Shaping a nanobody against ribosomal protein uL23

The target is large ribosomal subunit protein uL23 from Spirochaetia, or possibly one domain of it: MMNLNDVIISPIVTEKSEEVKHGKAGYEVHTFKIQKRANKELVKQALYKLYGVKVEKVRVLNVPSRLKRFRMDYARVPGWKKAIVTLAPGENLDLAKAAG

The starting binder is a nanobody (VHH): QVQLVESGGGLVQPGGSLRLSCAASGFPFGLHGMNWVRQPPGKGLEWVSGIGVFGGSITYADSVEGRFTIIRDNDKKMVYLQMTSLKTEDTAVYYCAREEYSPDDPDTRYLPVEGQGTQVTVSS

In silico complex, binder last:
């Protein structure tokens, strides 16, 4: 069984993601890189355990591998799994504060 | 300013061991997956290992799996690479890198080299 510490690899943080995105009804929406074997339920459990937030909805997407030619010049960027997470009403997650 | 300072390299015989260190500053360290990449003499960059923000989700290139161990310490903002059973093929400049995402295509990620690196030489 997968350890919950292994489920979430990292939050996806860009310059635009400093603004918290809101889905329908104004709930907070966050995006994470997750372990390929993780499912929606493990993501919910991991977020509760590791960030202390309750999750309303999780959408899981597979991002296919790509050839990367920018600064790092790698032959292939491996595929990865993305989770788009809608927090439950009243929940918030301050990634900047959590990072210290 | 993002700063990544690698250290711990040196000259070692085949079969030997080294522990590389990477000190990070200037960014929210706990929000980024961290990786080791290396550049062998006369070659391009090669990914070695990666580790998730909570110290799990560890991955290794096939060429180093079973011999190298990646560790992170979020309190000290450090990444380590414990290398054992070193081979001459492991000779390279080693860099730590934080995972970044392309501004034009956020689904595309890359590993910019920010530091000077640390030289590992494995030779008889």
């Amino acid at each position: 069984m997968m350890n919950l510490n292994d489920v979430i690899i990292s939050p996806i943080v860009t310059e635009k993601s400093e603004e918290v995105k809101h889905g329908k009804a104004g709930y907070e929406v966050h995006t994470f890189k997750i372990q390929k074997r993780a499912n929606k339920e493990l993501v919910k459990q991991a977020l509760y355990k590791l960030y202390g937030v309750k999750v309303e909805k999780v959408r899981v997407l597979n991002v296919p591998s790509r050839l990367k030619r920018f600064r790092m010049d790698y032959a292939r960027v491996p595929g990865w799994k993305k989770a788009i997470v809608t927090l439950a009403p009243g929940e918030n997650l301050d990634l900047a504060k959590a990072a210290g | 300013q993002v700063q990544l300072v690698e250290s711990g390299g040196g000259l070692v015989q085949p079969g030997g061991s080294l522990r590389l260190s990477c000190a990070a500053s200037g960014f929210p360290f706990g929000l980024h997956g961290m990786n080791w990449v290396r550049q062998p003499p006369g070659k391009g960059l090669e990914w070695v290992s990666g580790i998730g923000v909570f110290g799990g989700s560890i991955t290794y290139a096939d060429s180093v799996e079973g011999r190298f161990t990646i560790i992170r310490d979020n309190d000290k903002k450090m990444v380590y690479l414990q290398m054992t059973s070193l081979k001459t093929e492991d000779t390279a400049v080693y860099y730590c890198a934080r995972e970044e995402y392309s501004p034009d295509d956020p689904d595309t990620r890359y590993l910019p080299v920010e530091g000077q690196g640390t030289q590992v030489t494995v030779s008889s």

The target site combines a hydrophobic patch around Ile8, Leu50 and Tyr51, a strand containing Ile9, and a region where Ile12 and Trp80 lie among basic residues such as Lys33, Arg66 and Lys82. All changes are made in the binder, whose numbering is sequential and follows no antibody scheme. Structures and outcomes alike come from computer prediction, with nothing measured in a laboratory.

Design 1. Problem: What do F54L and Y110R do to the starting nanobody? Solution: They are predicted to impair binding. Binder Phe54 originally rests against target Ile8, Leu50 and Tyr51, while Tyr110 only grazes target Lys68. The variant cannot be placed reliably. Leucine may fit the hydrophobic patch less well, but either change could be responsible.

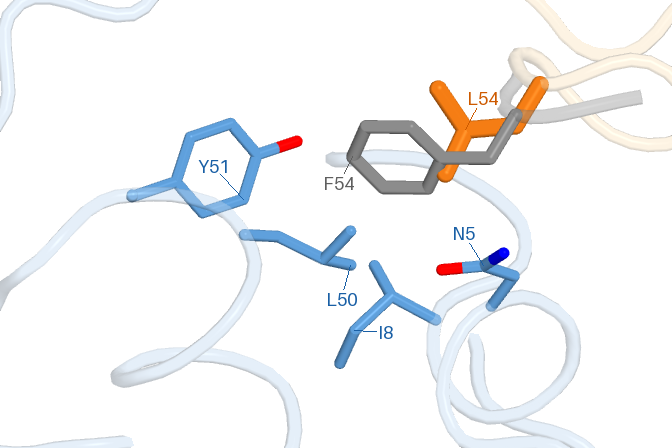
F54L is shown near target Ile8, Leu50 and Tyr51, with the old side chain gray, the new one orange and target residues blue. In every panel, a dashed line is a polar contact in that particular model; the description keeps to bonds found in a majority of the models.

Design 2. Problem: How does the start fare with G52V and L111D? Solution: It becomes a poorer predicted binder. Binder Gly52 only brushes target Ile9, and binder Leu111 has no lasting contact. With no dependable model of the new complex, the contacts leave this loss unexplained.

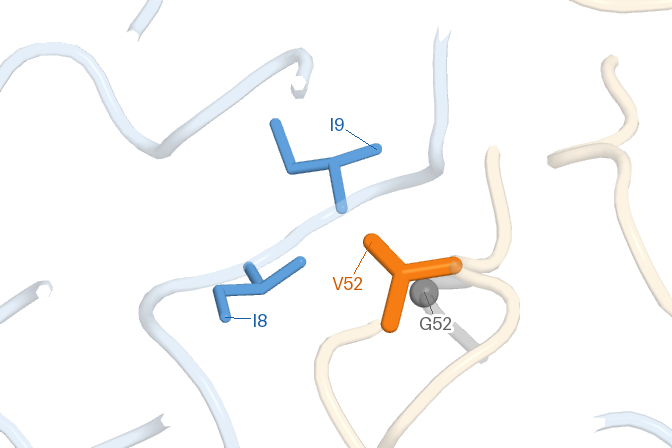
G52V is shown beside target Ile8 and Ile9.

Design 3. Problem: What follows from G56Q and D107S? Solution: The pair is computed to be unfavorable. Binder Gly56 lies at the fringe of target Asn5 and Asp6, while Asp107 touches target Val63 and forms a salt bridge with target Lys82. The new arrangement is uncertain, but serine lacks the charge for that bridge, which may contribute.

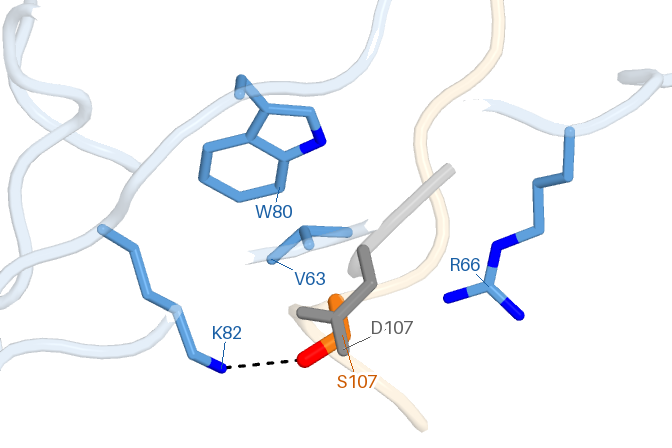
D107S is shown with target Val63, Arg66, Trp80 and Lys82.

Design 4. Problem: What is the effect of S57Y with I58K? Solution: Predicted binding is about the same, so the start remains the best design so far. Binder Ser57 hydrogen-bonds with target Asp6. Tyr57 gives up those bonds, keeps contact with target Ile9 and reaches target Gln35, perhaps an even trade. Binder position 58 makes no stable contact in either form.

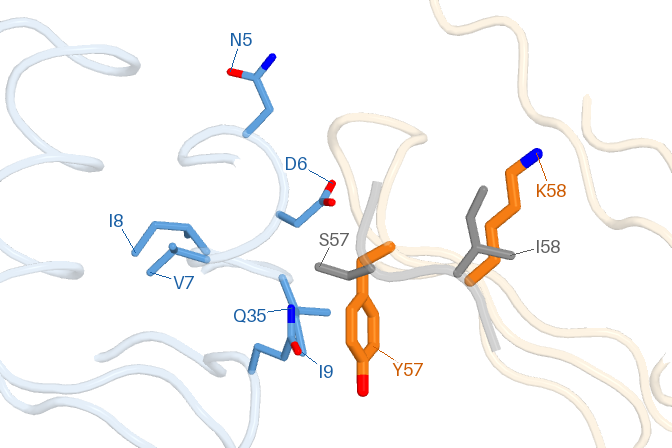
S57Y and I58K are shown with target Asp6, Ile9 and Gln35.

Design 5. Problem: How do G30L and F54Y compare with the start? Solution: They give a poorer predicted binder. Binder Gly30 scarcely reaches target Ala99, and the variant has no clear placement. Tyrosine's hydroxyl may suit the hydrophobic surroundings of binder Phe54 badly, though replacing the flexible glycine could also matter.

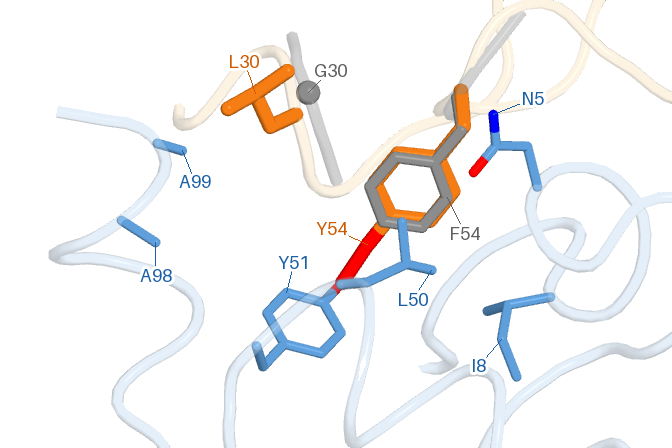
F54Y and G30L are shown with target Ile8, Leu50, Tyr51 and Ala99.

Design 6. Problem: What happens with S57R and D105Q? Solution: Together they are predicted to impair binding. They put at risk binder Ser57's hydrogen bonds with target Asp6 and remove the charge that pairs binder Asp105 with target Arg66. A more positive binder may suit this basic site less well, although its contacts cannot be established.

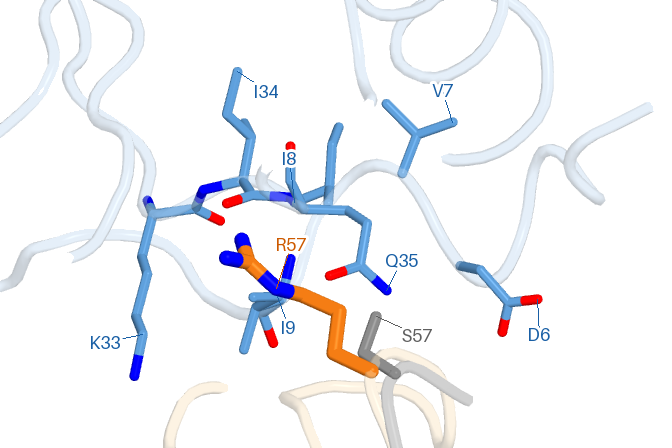
S57R is overlaid on the earlier design's pose near target Asp6, Ile9 and Gln35.

Design 7. Problem: What comes of combining F54L, D107I and L111S? Solution: The combination is computed to be unfavorable, and the start stays in place. The binder loses both the ring facing the target's hydrophobic patch and the acid facing target Lys82, whereas binder Leu111 has no regular partner to lose. No trustworthy pose emerges, and the effects cannot be separated.

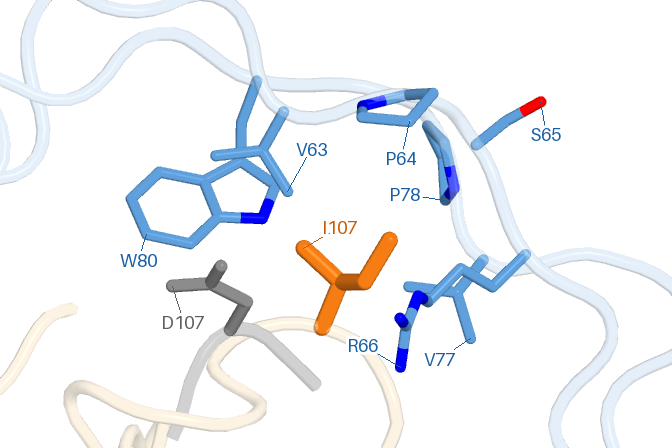
D107I is overlaid on the earlier design's pose near target Val63, Arg66 and Trp80.

Design 8. Problem: What do Y101F and S102D do? Solution: They are predicted to improve binding, and both carry forward in the best design so far. Binder Phe101 keeps tyrosine's contacts with target Ile12 and Trp80 and adds target Lys33. Where Ser102 only skims target Lys68, Asp102 forms a salt bridge. Nearby, binder Pro103 meets target Lys16, and binder Asp104 pairs with its charge. Keeping a ring while adding an acid plausibly suits this mixed hydrophobic and basic surface, but neither change can take sole credit.

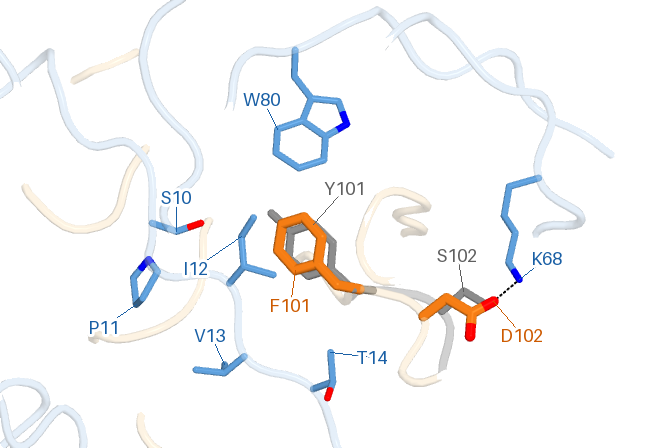
Y101F and S102D are shown with target Ile12, Lys68 and Trp80.

Design 9. Problem: How does design 8 respond to H32W, D107E and R109D? Solution: It becomes a poorer predicted binder. Beforehand, binder His32 lightly touches target Val13, Asp107 pairs with target Lys82, and Arg109 leans on target Val77 and Trp80 near the like charge of target Lys33. The variant's position is unresolved. Any relief from reversing that charge may be outweighed by lost packing, the longer glutamate or the bulky tryptophan.

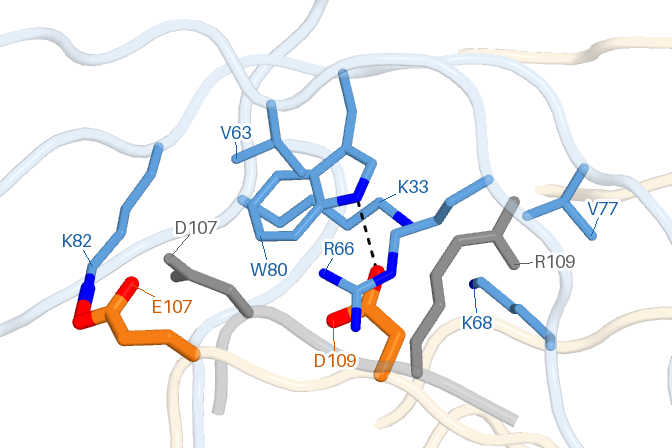
R109D and D107E are shown with target Lys33, Val77, Trp80 and Lys82.

Design 10. Problem: What results from G33H and E99K? Solution: They are computed to be strongly unfavorable. Binder Gly33 sits just within reach of target Ser10, and Glu99 forms a salt bridge with target Lys33. No reliable complex is predicted. Lysine probably turns attraction into repulsion, and histidine may crowd the target strand.

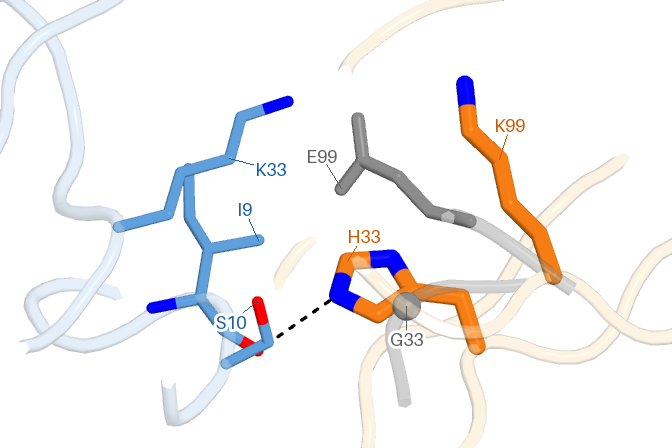
G33H and E99K are shown with target Ile9, Ser10 and Lys33.

Design 11. Problem: How do F54M and R98Y fare? Solution: They are predicted to impair binding relative to design 8. Binder Arg98 has only marginal contact with target Glu15, and the new geometry is unclear. Like leucine and tyrosine, methionine may match the hydrophobic patch less well than binder Phe54, though none of these replacements is tested alone.

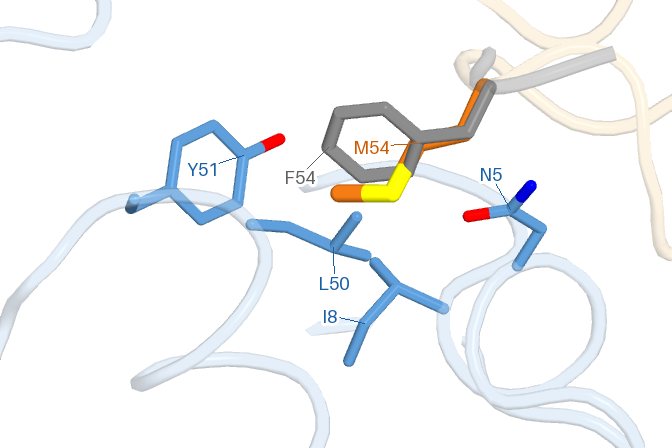
F54M is shown with target Ile8, Leu50 and Tyr51.

Design 12. Problem: What happens with P103D, T108I and R109P? Solution: The result is a far better predicted binder and becomes the best design so far. Binder Asp103 keeps proline's contact with target Lys16 and adds a hydrogen bond to the backbone of target Glu15, despite their like charges. Ile108 lies against target Arg66, replacing threonine's hydrogen bond there and its contact with target Lys68. Pro109 retains target Val77, gives up target Trp80 and removes the positive charge beside target Lys33. Elsewhere, binder Phe54 gains target Asn5, and Ser57 loses target Ile9. Reduced repulsion and a stiffer loop may help, but the gain belongs to the changes jointly.

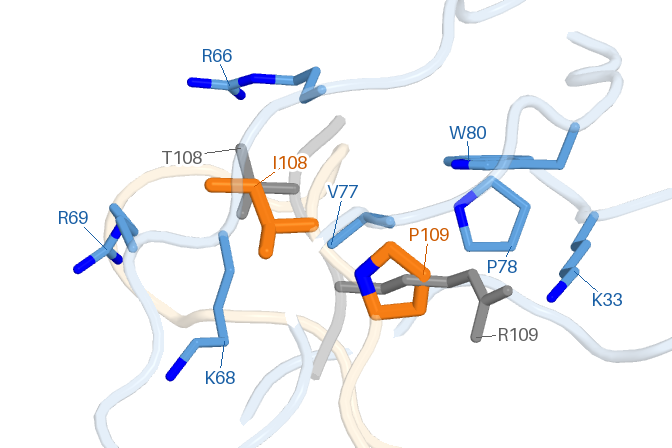
R109P and T108I are shown with target Lys33, Arg66 and Val77.

Design 13. Problem: What do G33L, I108S and P109R do to design 12? Solution: They are predicted to impair binding greatly. Binder Ser108 loses isoleucine's contact with target Arg66, and Arg109 returns a positive charge beside target Lys33. Binder Phe101 also loses that lysine, and Asp107 loses a backbone hydrogen bond to target Trp80. New contacts, including binder Leu33 with target Ile9 and binder Leu45 and Val113 with target Met72, apparently fail to compensate.

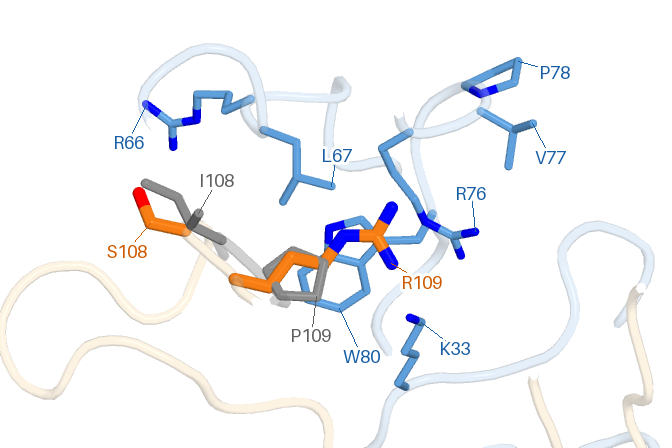
P109R and I108S are shown with target Lys33, Arg66, Val77 and Trp80.

Design 14. Problem: What is the effect of V53I with S57Y? Solution: The pair is computed to be unfavorable. Binder Ile53 preserves valine's backbone hydrogen bond with target Ile9 and adds target Pro11. Tyr57 reaches target Ile9 and Gln35 but lacks serine's bond to the backbone of target Asp6, while binder Phe54 loses target Asn5. The extra bulk may disturb a close fit. Since S57Y is tolerated in design 4, V53I or the different background may matter.

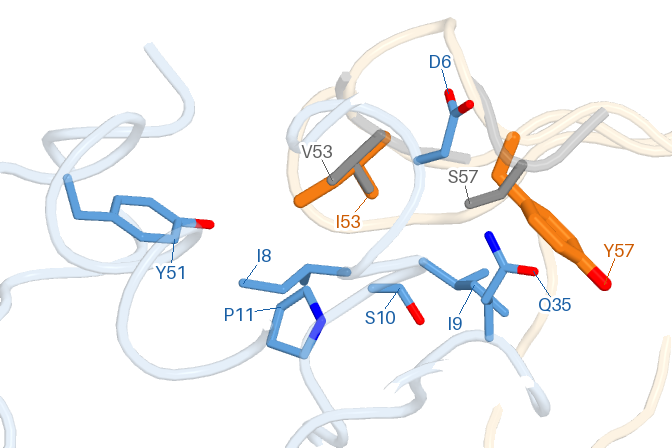
V53I and S57Y are shown with target Asp6, Ile9, Pro11 and Gln35.

Design 15. Problem: What follows from E99K and D107W? Solution: They yield a far poorer predicted binder than design 12. Binder Glu99 and Asp107 form salt bridges with target Lys33 and Lys82, respectively, and both acids disappear. The variant finds no convincing placement, but lost charge pairing is a likely cause.

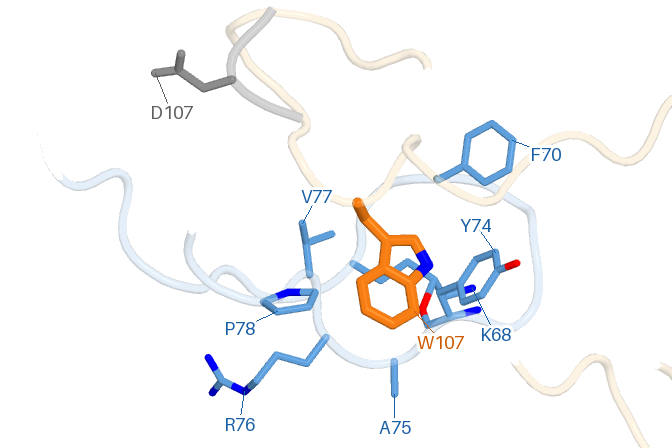
D107W is overlaid on the earlier design's pose near target Phe70, Tyr74 and Val77.

Design 16. Problem: How do F101I and P106A compare with the best design so far? Solution: They are computed to be highly unfavorable. Binder Ile101 keeps target Ile12 but loses the ring's contacts with target Lys33 and Trp80, and Ala106 loses proline's contact with target Thr14. Binder Asp103 and Asp107 also lose packing against target Lys16 and Val63. Although contacts appear elsewhere, the ring and proline together may be what seats this loop.

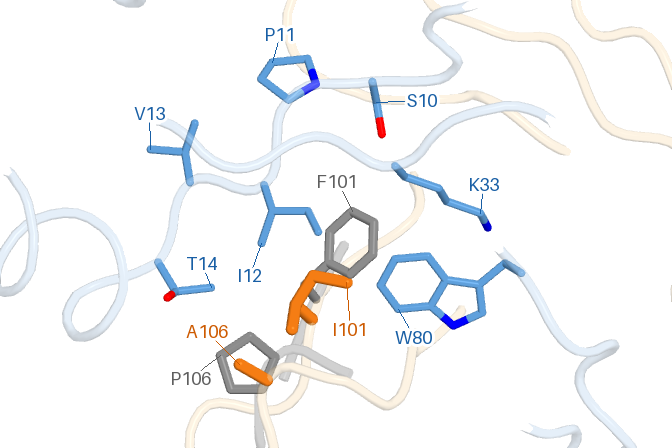
F101I and P106A are shown with target Ile12, Thr14, Lys33 and Trp80.

The best overall is design 12, which carries Y101F, S102D, P103D, T108I and R109P. It is a far better predicted binder than the start, with an interface modelled at moderate confidence.

Its sequence is: QVQLVESGGGLVQPGGSLRLSCAASGFPFGLHGMNWVRQPPGKGLEWVSGIGVFGGSITYADSVEGRFTIIRDNDKKMVYLQMTSLKTEDTAVYYCAREEFDDDDPDIPYLPVEGQGTQVTVSS

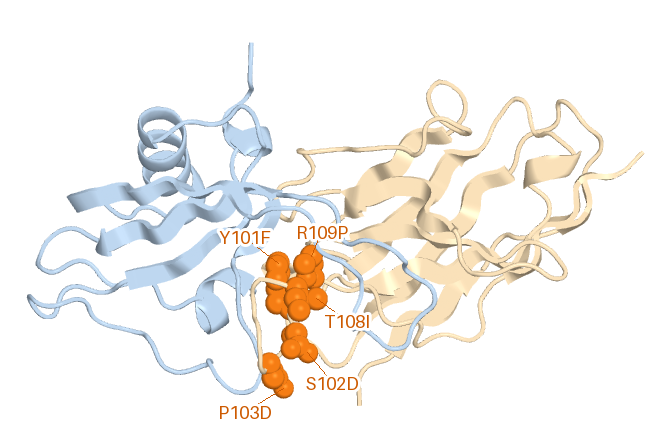
The whole final complex shows the target in pale blue, the binder in pale orange and side chains that differ from the start as orange spheres.

What does this target want from a binder? Because changes come in groups, preferences at single positions are inferences. Along the target's strand and hydrophobic patch, the predictions favor keeping binder Leu31, Val53 and Phe54 for nonpolar contact, with small, polar Ser57 facing target Asp6. In the binder's long third loop, they favor an aromatic ring at 101, proline at 106 and 109, and nonpolar Ile108. They also favor an acidic loop, including Asp102 and Asp103, in which binder Glu99, Asp104, Asp105 and Asp107 pair with target Lys33, Lys16, Arg66 and Lys82, respectively. They disfavor designs that remove the binder's paired acids, put positive charge at its positions 99 or 109, enlarge its Gly33, or give up its rings at 54 and 101.